# Design review: a nanobody against a PorT family protein

The site on this PorT family protein posed the problem of gripping a largely polar surface. Its loops and strands were rich in serine, threonine and asparagine, with acidic, aliphatic and aromatic side chains scattered among them. Polar groups give up hydrogen bonds to water when buried, so a binder must replace those bonds while covering the available nonpolar surface.

Target sequence: MKKITLTGLCVMMLSGVLFAQHHAQIGIKGGANFSALSANGSSSDQRTGFNAGLLAHFHVSPHFAVQPEVMYSSQGAEYTDVAKTKLNYINVPVLGQYMFGNGLRLQTGPQVGILTSAESKNGNTETEVKSSFKKTDVSWSFGTSYLTRSNIGIDARYNLGLTDISKNNSDLKNRVWQVGLFYQFR

Starting nanobody (VHH) sequence: QVKLQESGGGLVQPGGSLRLSCASSVPVSSFFVTGWYRQAPGKQRELVAGIVQNIFKNYADSVKGRFTISRDDAKNTVFLQMNSLTTEDTAVYYCNAARSASGRRYDYWGQGTQVTVSS

The predicted pose of the binder on its target:
Amino acid sequence: MKKITLTGLCVMMLSGVLFAQHHAQIGIKGGANFSALSANGSSSDQRTGFNAGLLAHFHVSPHFAVQPEVMYSSQGAEYTDVAKTKLNYINVPVLGQYMFGNGLRLQTGPQVGILTSAESKNGNTETEVKSSFKKTDVSWSFGTSYLTRSNIGIDARYNLGLTDISKNNSDLKNRVWQVGLFYQFR
Amino acid sequence: QVKLQESGGGLVQPGGSLRLSCASSVPVSSFFVTGWYRQAPGKQRELVAGIVQNIFKNYADSVKGRFTISRDDAKNTVFLQMNSLTTEDTAVYYCNAARSASGRRYDYWGQGTQVTVSS
């Protein structure tokens, strides 16, 4: 399963590159995360982090596009006096987009994340806690973006975690707001 | 109305042990974080130990290895096991719990329980 997850991601990435050779507009994206964790109807405080990565934008009709992305995403949660948790992911969302024609897009779609590192910080002490978390995070993304005629755009989205990322069945789910800029090449 | 009630404090000799309990009027799993703070006379309140959704535990450096926090959802209670006590541990110990809902954070505190360590 561990090797299958990595192999599956590589196959999906390779397939995207081959499709991109036909009609994709490639881009780069970077921005801020405002992330929290939710469990049992309660949530943590937000942790500010960042994301950066690549996108491929495919027109499938005059008003519809599909946009897979590969993003490094620094997420996590805070509670003021007790803990700060940093959870770093490689996220692969696949967004469907409705394009209004004036640059505005509405977007939604699934996202799979692979945990690359996890730390818990208390005061000056940092402890690696990756073993307390599942490697895979599944979420659903909702958002909007706006692409200007200069090929610079803004992107805002909310990633609603759907799967429990804890190994101890705490029903712990990611809740991430993202805002950022992107540049879409020809 | 959320209420937290501490118990288990008292007088103990150096090297002794005490177990503090914090009973909650609502399920403790509804709090994202629970913890214990203490305040000695003339000093600021300080975090002793905290537990985040029964996943992560954090301790003040001064109590690491001696104190253990735990949360029992079935008993609706948060515990602090204090071993190898010293006179520097003398303080009023407060239970704290917090949760966030609809963008607002709610913090709740108990009334405190006195722990006195003296020979």

All structures and binding outcomes here were computed, and none was measured. Numbering is sequential along each chain and follows no antibody scheme. Residues belong to the binder unless identified as the target's. Each variant was built on and compared with the baseline, the best design up to that point.

## S29L, G50D and S100I

Where S29L, G50D and S100I were made, predicted affinity fell sharply, and the starting design remained the baseline. Ser29 in CDR1 had only grazed target Asn40, Gly50 in CDR2 had lain beside target Val82, and Ser100 in CDR3 had shared a backbone hydrogen bond with target Ser43. The variant could not be placed reliably on the target. A carboxylate beside a nonpolar valine may have been costly, but the three effects could not be separated.

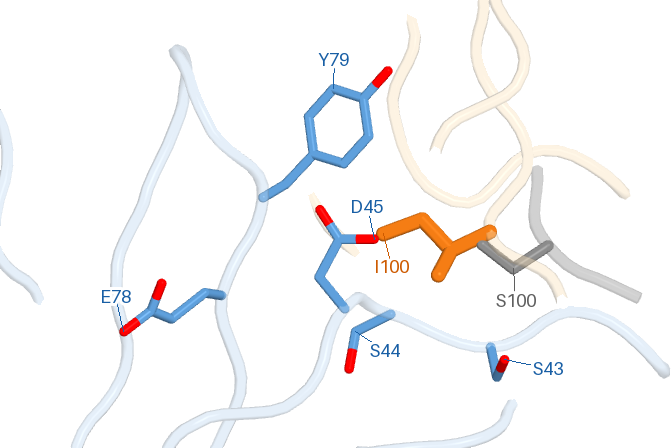
S100I laid onto the earlier design's pose, with the old side chain gray, the new one orange and target residues, including Ser43, Asp45 and Tyr79, blue. Dashes in these pictures mark polar contacts in a single prediction; the description keeps to bonds found in a majority of the models.

## N54T and D107W

Introducing N54T and D107W kept predicted affinity about level, and neither was retained. Thr54 in CDR2 preserved the backbone hydrogen bond to target Asn168 and added a bond to target Ser170. Trp107 in CDR3 reached target Thr80, whereas the aspartate had lacked a steady partner. Gln53 also gained contacts, but Phe32 lost its packing against target Leu37, Ser38 and Leu172, perhaps cancelling the gains.

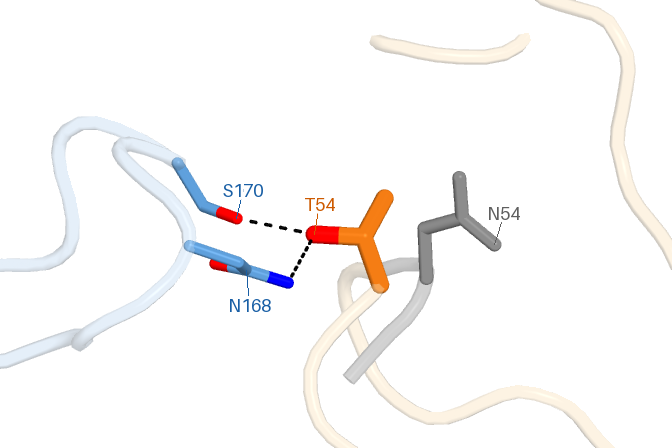
N54T beside target Asn168 and Ser170.

## I55M and F56G

I55M and F56G probably left the nanobody binding far less tightly, according to the prediction, and were discarded. In CDR2, Ile55 had rested against target Ser170 and Leu172, while Phe56 had covered target Thr85, Ser120, Val129 and Phe133. No dependable pose emerged. Replacing the ring with glycine plausibly uncovered that patch and loosened the loop, although the methionine may have contributed.

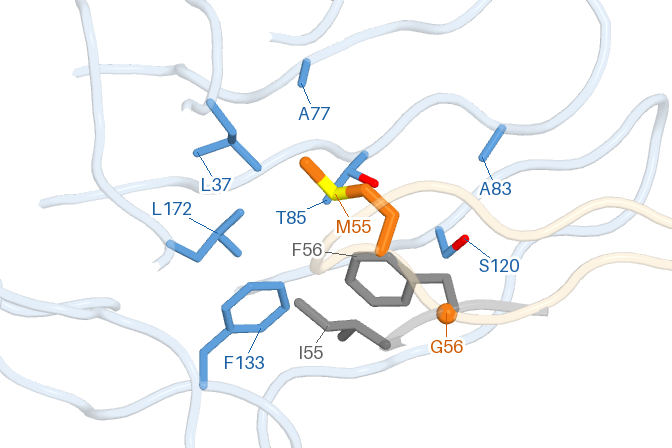
I55M and F56G laid onto the earlier design's pose near target Thr85, Ser120, Phe133 and Leu172.

## N58L and S100E

The predicted effect of N58L and S100E was much weaker binding, so the baseline stood. Asn58 in CDR2 had packed against target Val82 and Asn122 and hydrogen-bonded to the valine's backbone, a bond that a leucine side chain cannot make. Glu100 may also have brought negative charge too near target Asp45. Both explanations remained tentative because the variant's placement was uncertain.

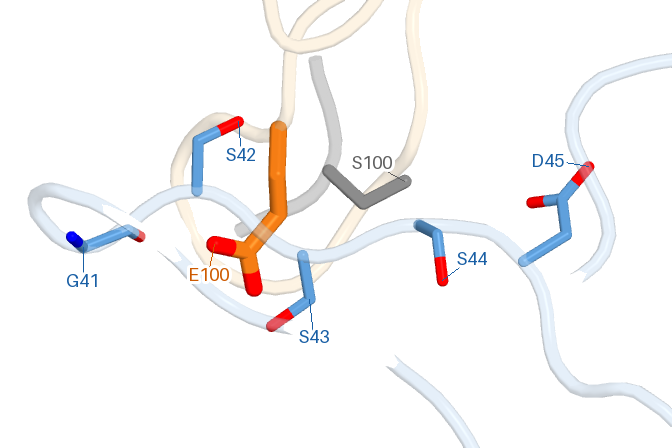
S100E with the target segment from Gly41 to Asp45.

## I51N and F56Y

With I51N and F56Y in place, the baseline was predicted to be matched, and it was kept. Position 51 in CDR2 only brushed target Val82 with either side chain. Tyr56 held on to target Ser120 and Val129 but lost target Thr85 and Phe133. Elsewhere, Ser100 gained a hydrogen bond and Ser30 lost one. The added hydroxyl appeared to be tolerated without clear benefit.

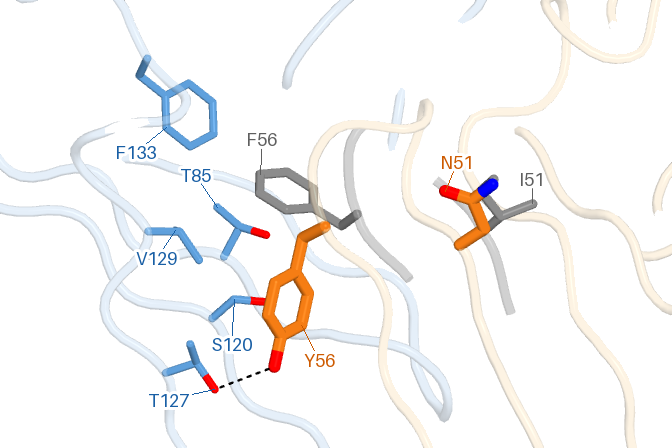
F56Y and I51N, with target Thr85, Ser120, Val129 and Phe133.

## I55A and A98V

Relative to the baseline, I55A and A98V made an equivalent predicted binder and were not carried forward. Ala55 gave up the isoleucine's packing but formed backbone hydrogen bonds to target Asn168 and Ser170, suggesting that bulk was dispensable there. Val98 in CDR3 came just within reach of target Tyr79 and Thr80, while Val33 and Leu47 lost their packing against target Val82.

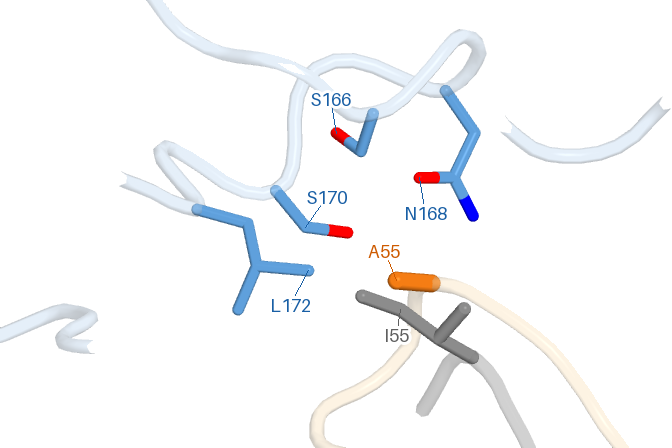
I55A among target Ser166, Asn168, Ser170 and Leu172.

## V52D and N58I

Where V52D and N58I were made, computed affinity dropped steeply, and both were discarded. Val52 in CDR2 had lightly touched target Val82 and Ala83, nonpolar neighbours that offer a charge no compensation. Isoleucine also lacked the amide with which Asn58 had bonded to the target backbone. Either change could have been responsible, and there was no reliable pose to inspect.

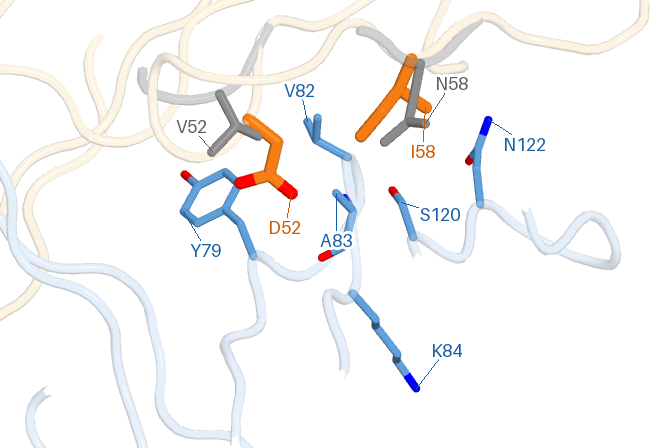
N58I and V52D laid onto the earlier design's pose near target Tyr79, Val82, Ala83 and Asn122.

## V52A and N96A

Introducing V52A and N96A left modelled affinity about the same, and the baseline stayed. The pose shifted, and the smaller Ala52 packed against target Tyr79 and Val82. Gln53 and Phe56 also reached that tyrosine, but Phe32 lost target Leu37, Ser38 and Leu172, an apparently even trade. Position 96 in CDR3 had no steady contact before or after.

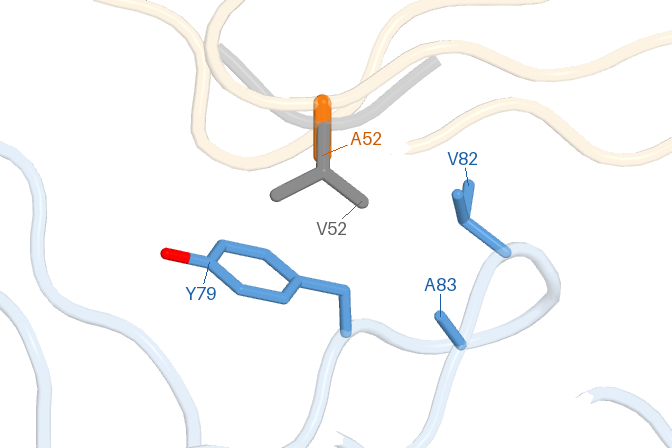
V52A beside target Tyr79, Val82 and Ala83.

## N58F and R99N

N58F and R99N probably left the nanobody binding more tightly, by the prediction, and this variant became the baseline. Phe58 surrendered the hydrogen bond to target Val82 and lay against target Tyr79, Thr80 and Ala83. In CDR3, Arg99 had only skimmed target Ser42, whereas Asn99 packed against it and hydrogen-bonded to the backbone of target Ser43. Gln53 gained a bond to target Ser42 as well. A ring beside the tyrosine and a short amide beside the serine loop both made chemical sense, but neither was tested alone.

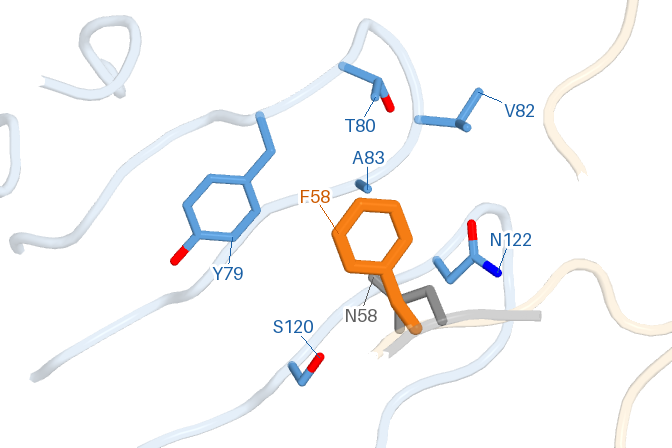
N58F with target Tyr79, Thr80, Val82, Ala83 and Asn122.

## S30T and N99W

The expected effect of S30T and N99W was neither stronger nor weaker binding, and they were set aside. Thr30 in CDR1 turned a glancing contact with target Ser42 into a backbone hydrogen bond. Trp99 still packed against that serine but lost the bond to target Ser43, to which Ser100 gained one. The loop seemed to accept more than one hydrogen-bonding arrangement.

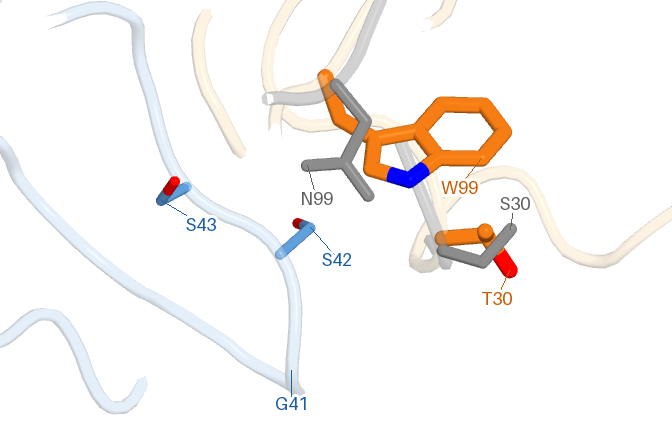
N99W and S30T beside target Gly41, Ser42 and Ser43.

## F31M and F56L

Once F31M and F56L went in, the baseline was predicted to be outperformed, and both were carried forward. Position 31 in CDR1 stayed at the fringe of target Ser42. Phe56 had by then been lying against target Tyr79 and Phe133, and Leu56 instead met target Thr85, Val129 and Phe133. The branched side chain may have fitted that mostly nonpolar patch better, although Met31 could have had an indirect effect.

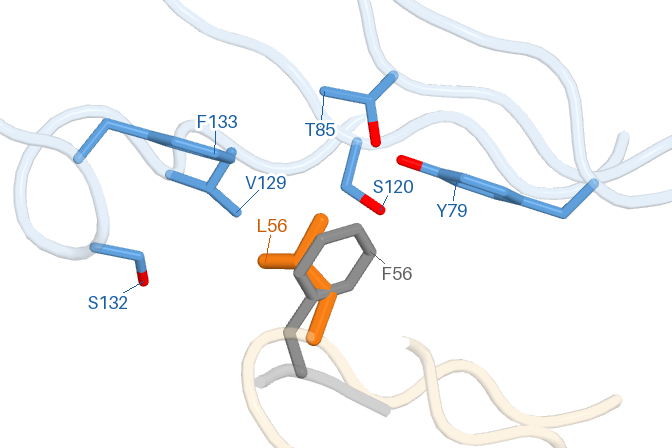
F56L with target Tyr79, Thr85, Val129 and Phe133.

## Q53P and I55G

Relative to the baseline, Q53P and I55G made a better predicted binder, which took its place. Pro53 in CDR2 kept the packing against target Ala39 but lost the glutamine's hydrogen bonds to target Ser42 and Ser170. Gly55 abandoned target Ser166, Ser170 and Leu172, while Asn54 settled against that leucine and Arg105 regained packing against target Asp45. With so much lost, the contacts did not explain the gain. Proline restricts the backbone and glycine permits unusual angles, so together they may have favored a suitable turn.

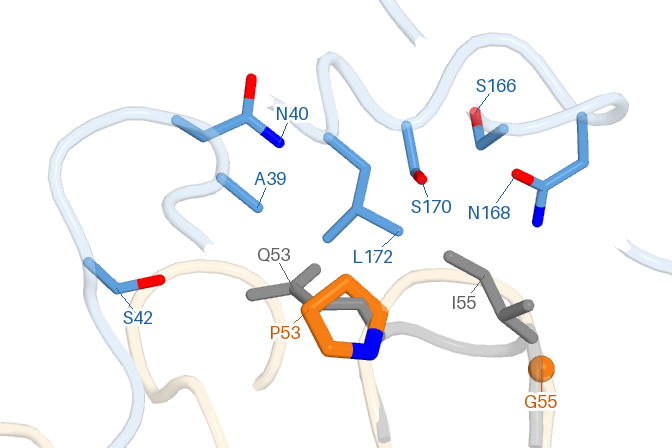
Q53P and I55G with target Ala39, Ser42, Asn168, Ser170 and Leu172.

## M31F, S100T and S102G

Where M31F, S100T and S102G were made, predicted affinity climbed, and all three entered the baseline. The restored Phe31 remained marginal to target Ser42. Thr100 kept both the serine's backbone pairing with target Ser43 and its hydrogen bond to target Asp45, and position 102 in CDR3 still had no steady partner. The contacts offered no explanation, though a change in loop shape or stiffness was possible.

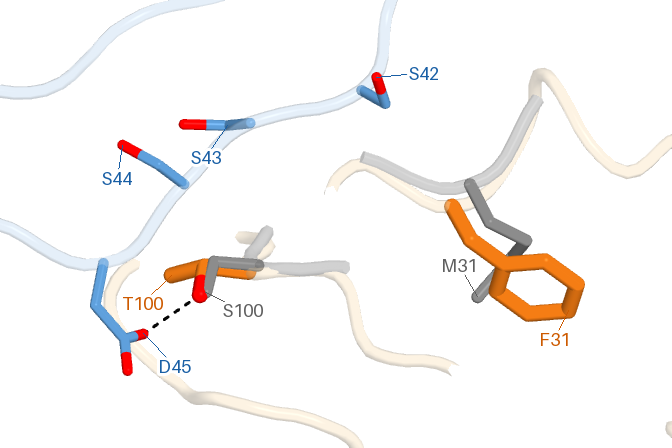
S100T and M31F beside target Ser42, Ser43, Ser44 and Asp45.

## V52I and R105T

Introducing V52I and R105T lowered predicted affinity, so neither was kept. Ile52 packed against target Tyr79 as valine had. Arg105 in CDR3 had formed a salt bridge with target Asp45 and a hydrogen bond to the backbone of target Tyr79. The short, neutral Thr105 scarcely reached the aspartate, and Thr100 lost its bond there too. The loss of this network was the likelier cause, though it was not isolated.

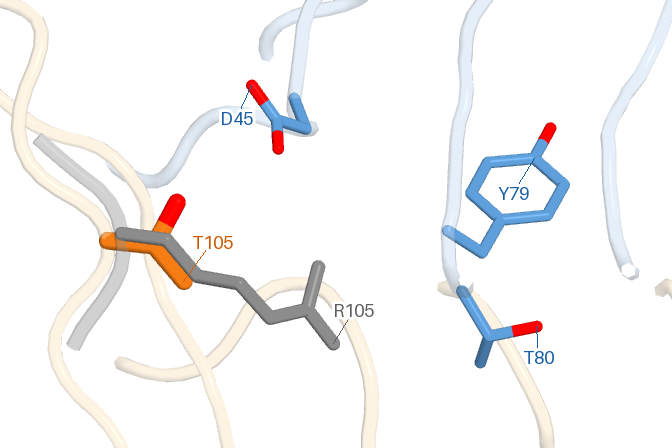
R105T with target Asp45, Tyr79 and Thr80.

## F31N and P53N

F31N and P53N probably left the nanobody binding much less tightly, as modelled, and the baseline held. Asn53 exchanged packing against target Ala39 for a hydrogen bond to target Ser42, Asn31 stayed peripheral, and Val33 lost target Tyr79. These modest shifts hardly accounted for so large a fall. Glutamine had been workable at 53, so polarity there was not a sufficient explanation, and losing a hydrophobic residue at 31 may have unsettled CDR1.

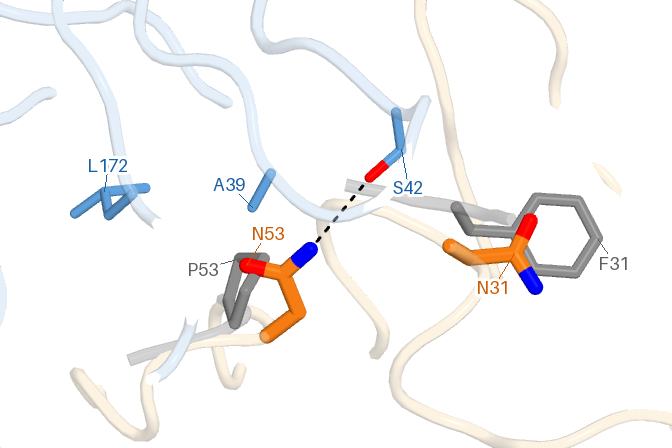
P53N and F31N near target Ala39, Ser42 and Leu172.

## F31L and L56W

The computed effect of F31L and L56W was neither stronger nor weaker binding, and the baseline was retained. Leu31 grazed target Ser42 as phenylalanine had. Trp56 left target Val129 and Phe133 for target Tyr79, Ala83, Ser120, Lys121 and Asn122, while Phe58 lost its contact with the tyrosine. The larger ring seemed to relocate the packing without improving it.

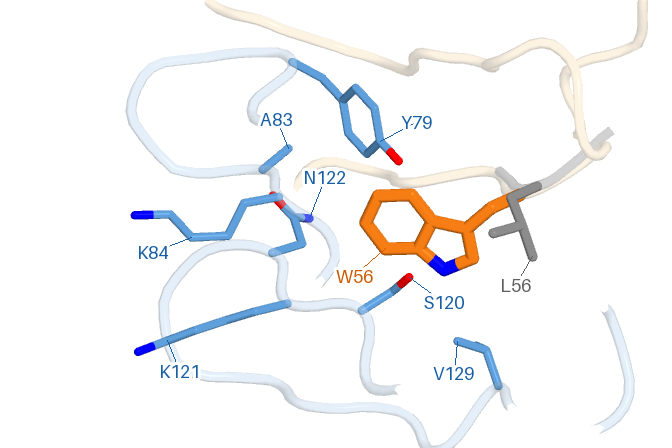
L56W with target Tyr79, Ala83, Ser120, Lys121 and Asn122.

## The combined changes: Q53P, I55G, F56L, N58F, R99N, S100T and S102G

The best design overall was the variant that added M31F, S100T and S102G. It was predicted to bind far better than the starting nanobody, and its interface was modelled with confidence.

Final sequence: QVKLQESGGGLVQPGGSLRLSCASSVPVSSFFVTGWYRQAPGKQRELVAGIVPNGLKFYADSVKGRFTISRDDAKNTVFLQMNSLTTEDTAVYYCNAANTAGGRRYDYWGQGTQVTVSS

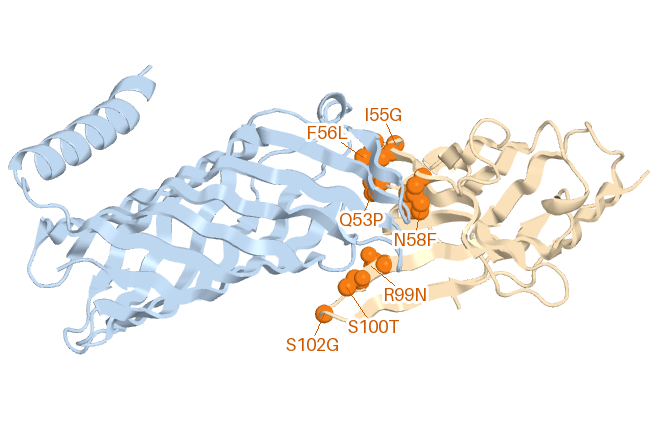
The whole final complex, with the target pale blue, the binder pale orange and side chains that differ from the start as orange spheres.

The predictions favored nonpolar packing around target Tyr79, supplied by aromatic Phe32 and Phe58 and the smaller Val33 and Val52. Phe32, which was never changed, also spanned target Leu37 to Ala39, Ser42 to Ser44 and Leu172. Position 56 suited a substantial hydrophobic side chain, with leucine covering target Val129 and Phe133 and aromatic rings also tolerated. Pro53 and Gly55 were favored as a pair, and position 31 accepted phenylalanine, methionine or leucine.

Around that packing, the predictions favored matched polar partners: a short amide at 99 for the backbone of target Ser43, and a small hydroxyl side chain at 100 with arginine at 105 for target Asp45. The backbones of Asn54 and Tyr59 bonded to target Asn168 and Asn122 respectively, and framework Asp61 bonded to target Thr125.

The predictions disfavored variants with acidic residues at 50, 52 or 100, isoleucine at 100, leucine or isoleucine at 58, glycine at 56, threonine at 105, or asparagine at both 31 and 53. Each came with other changes, so these are grounds for caution about each residue and do not establish individual causes.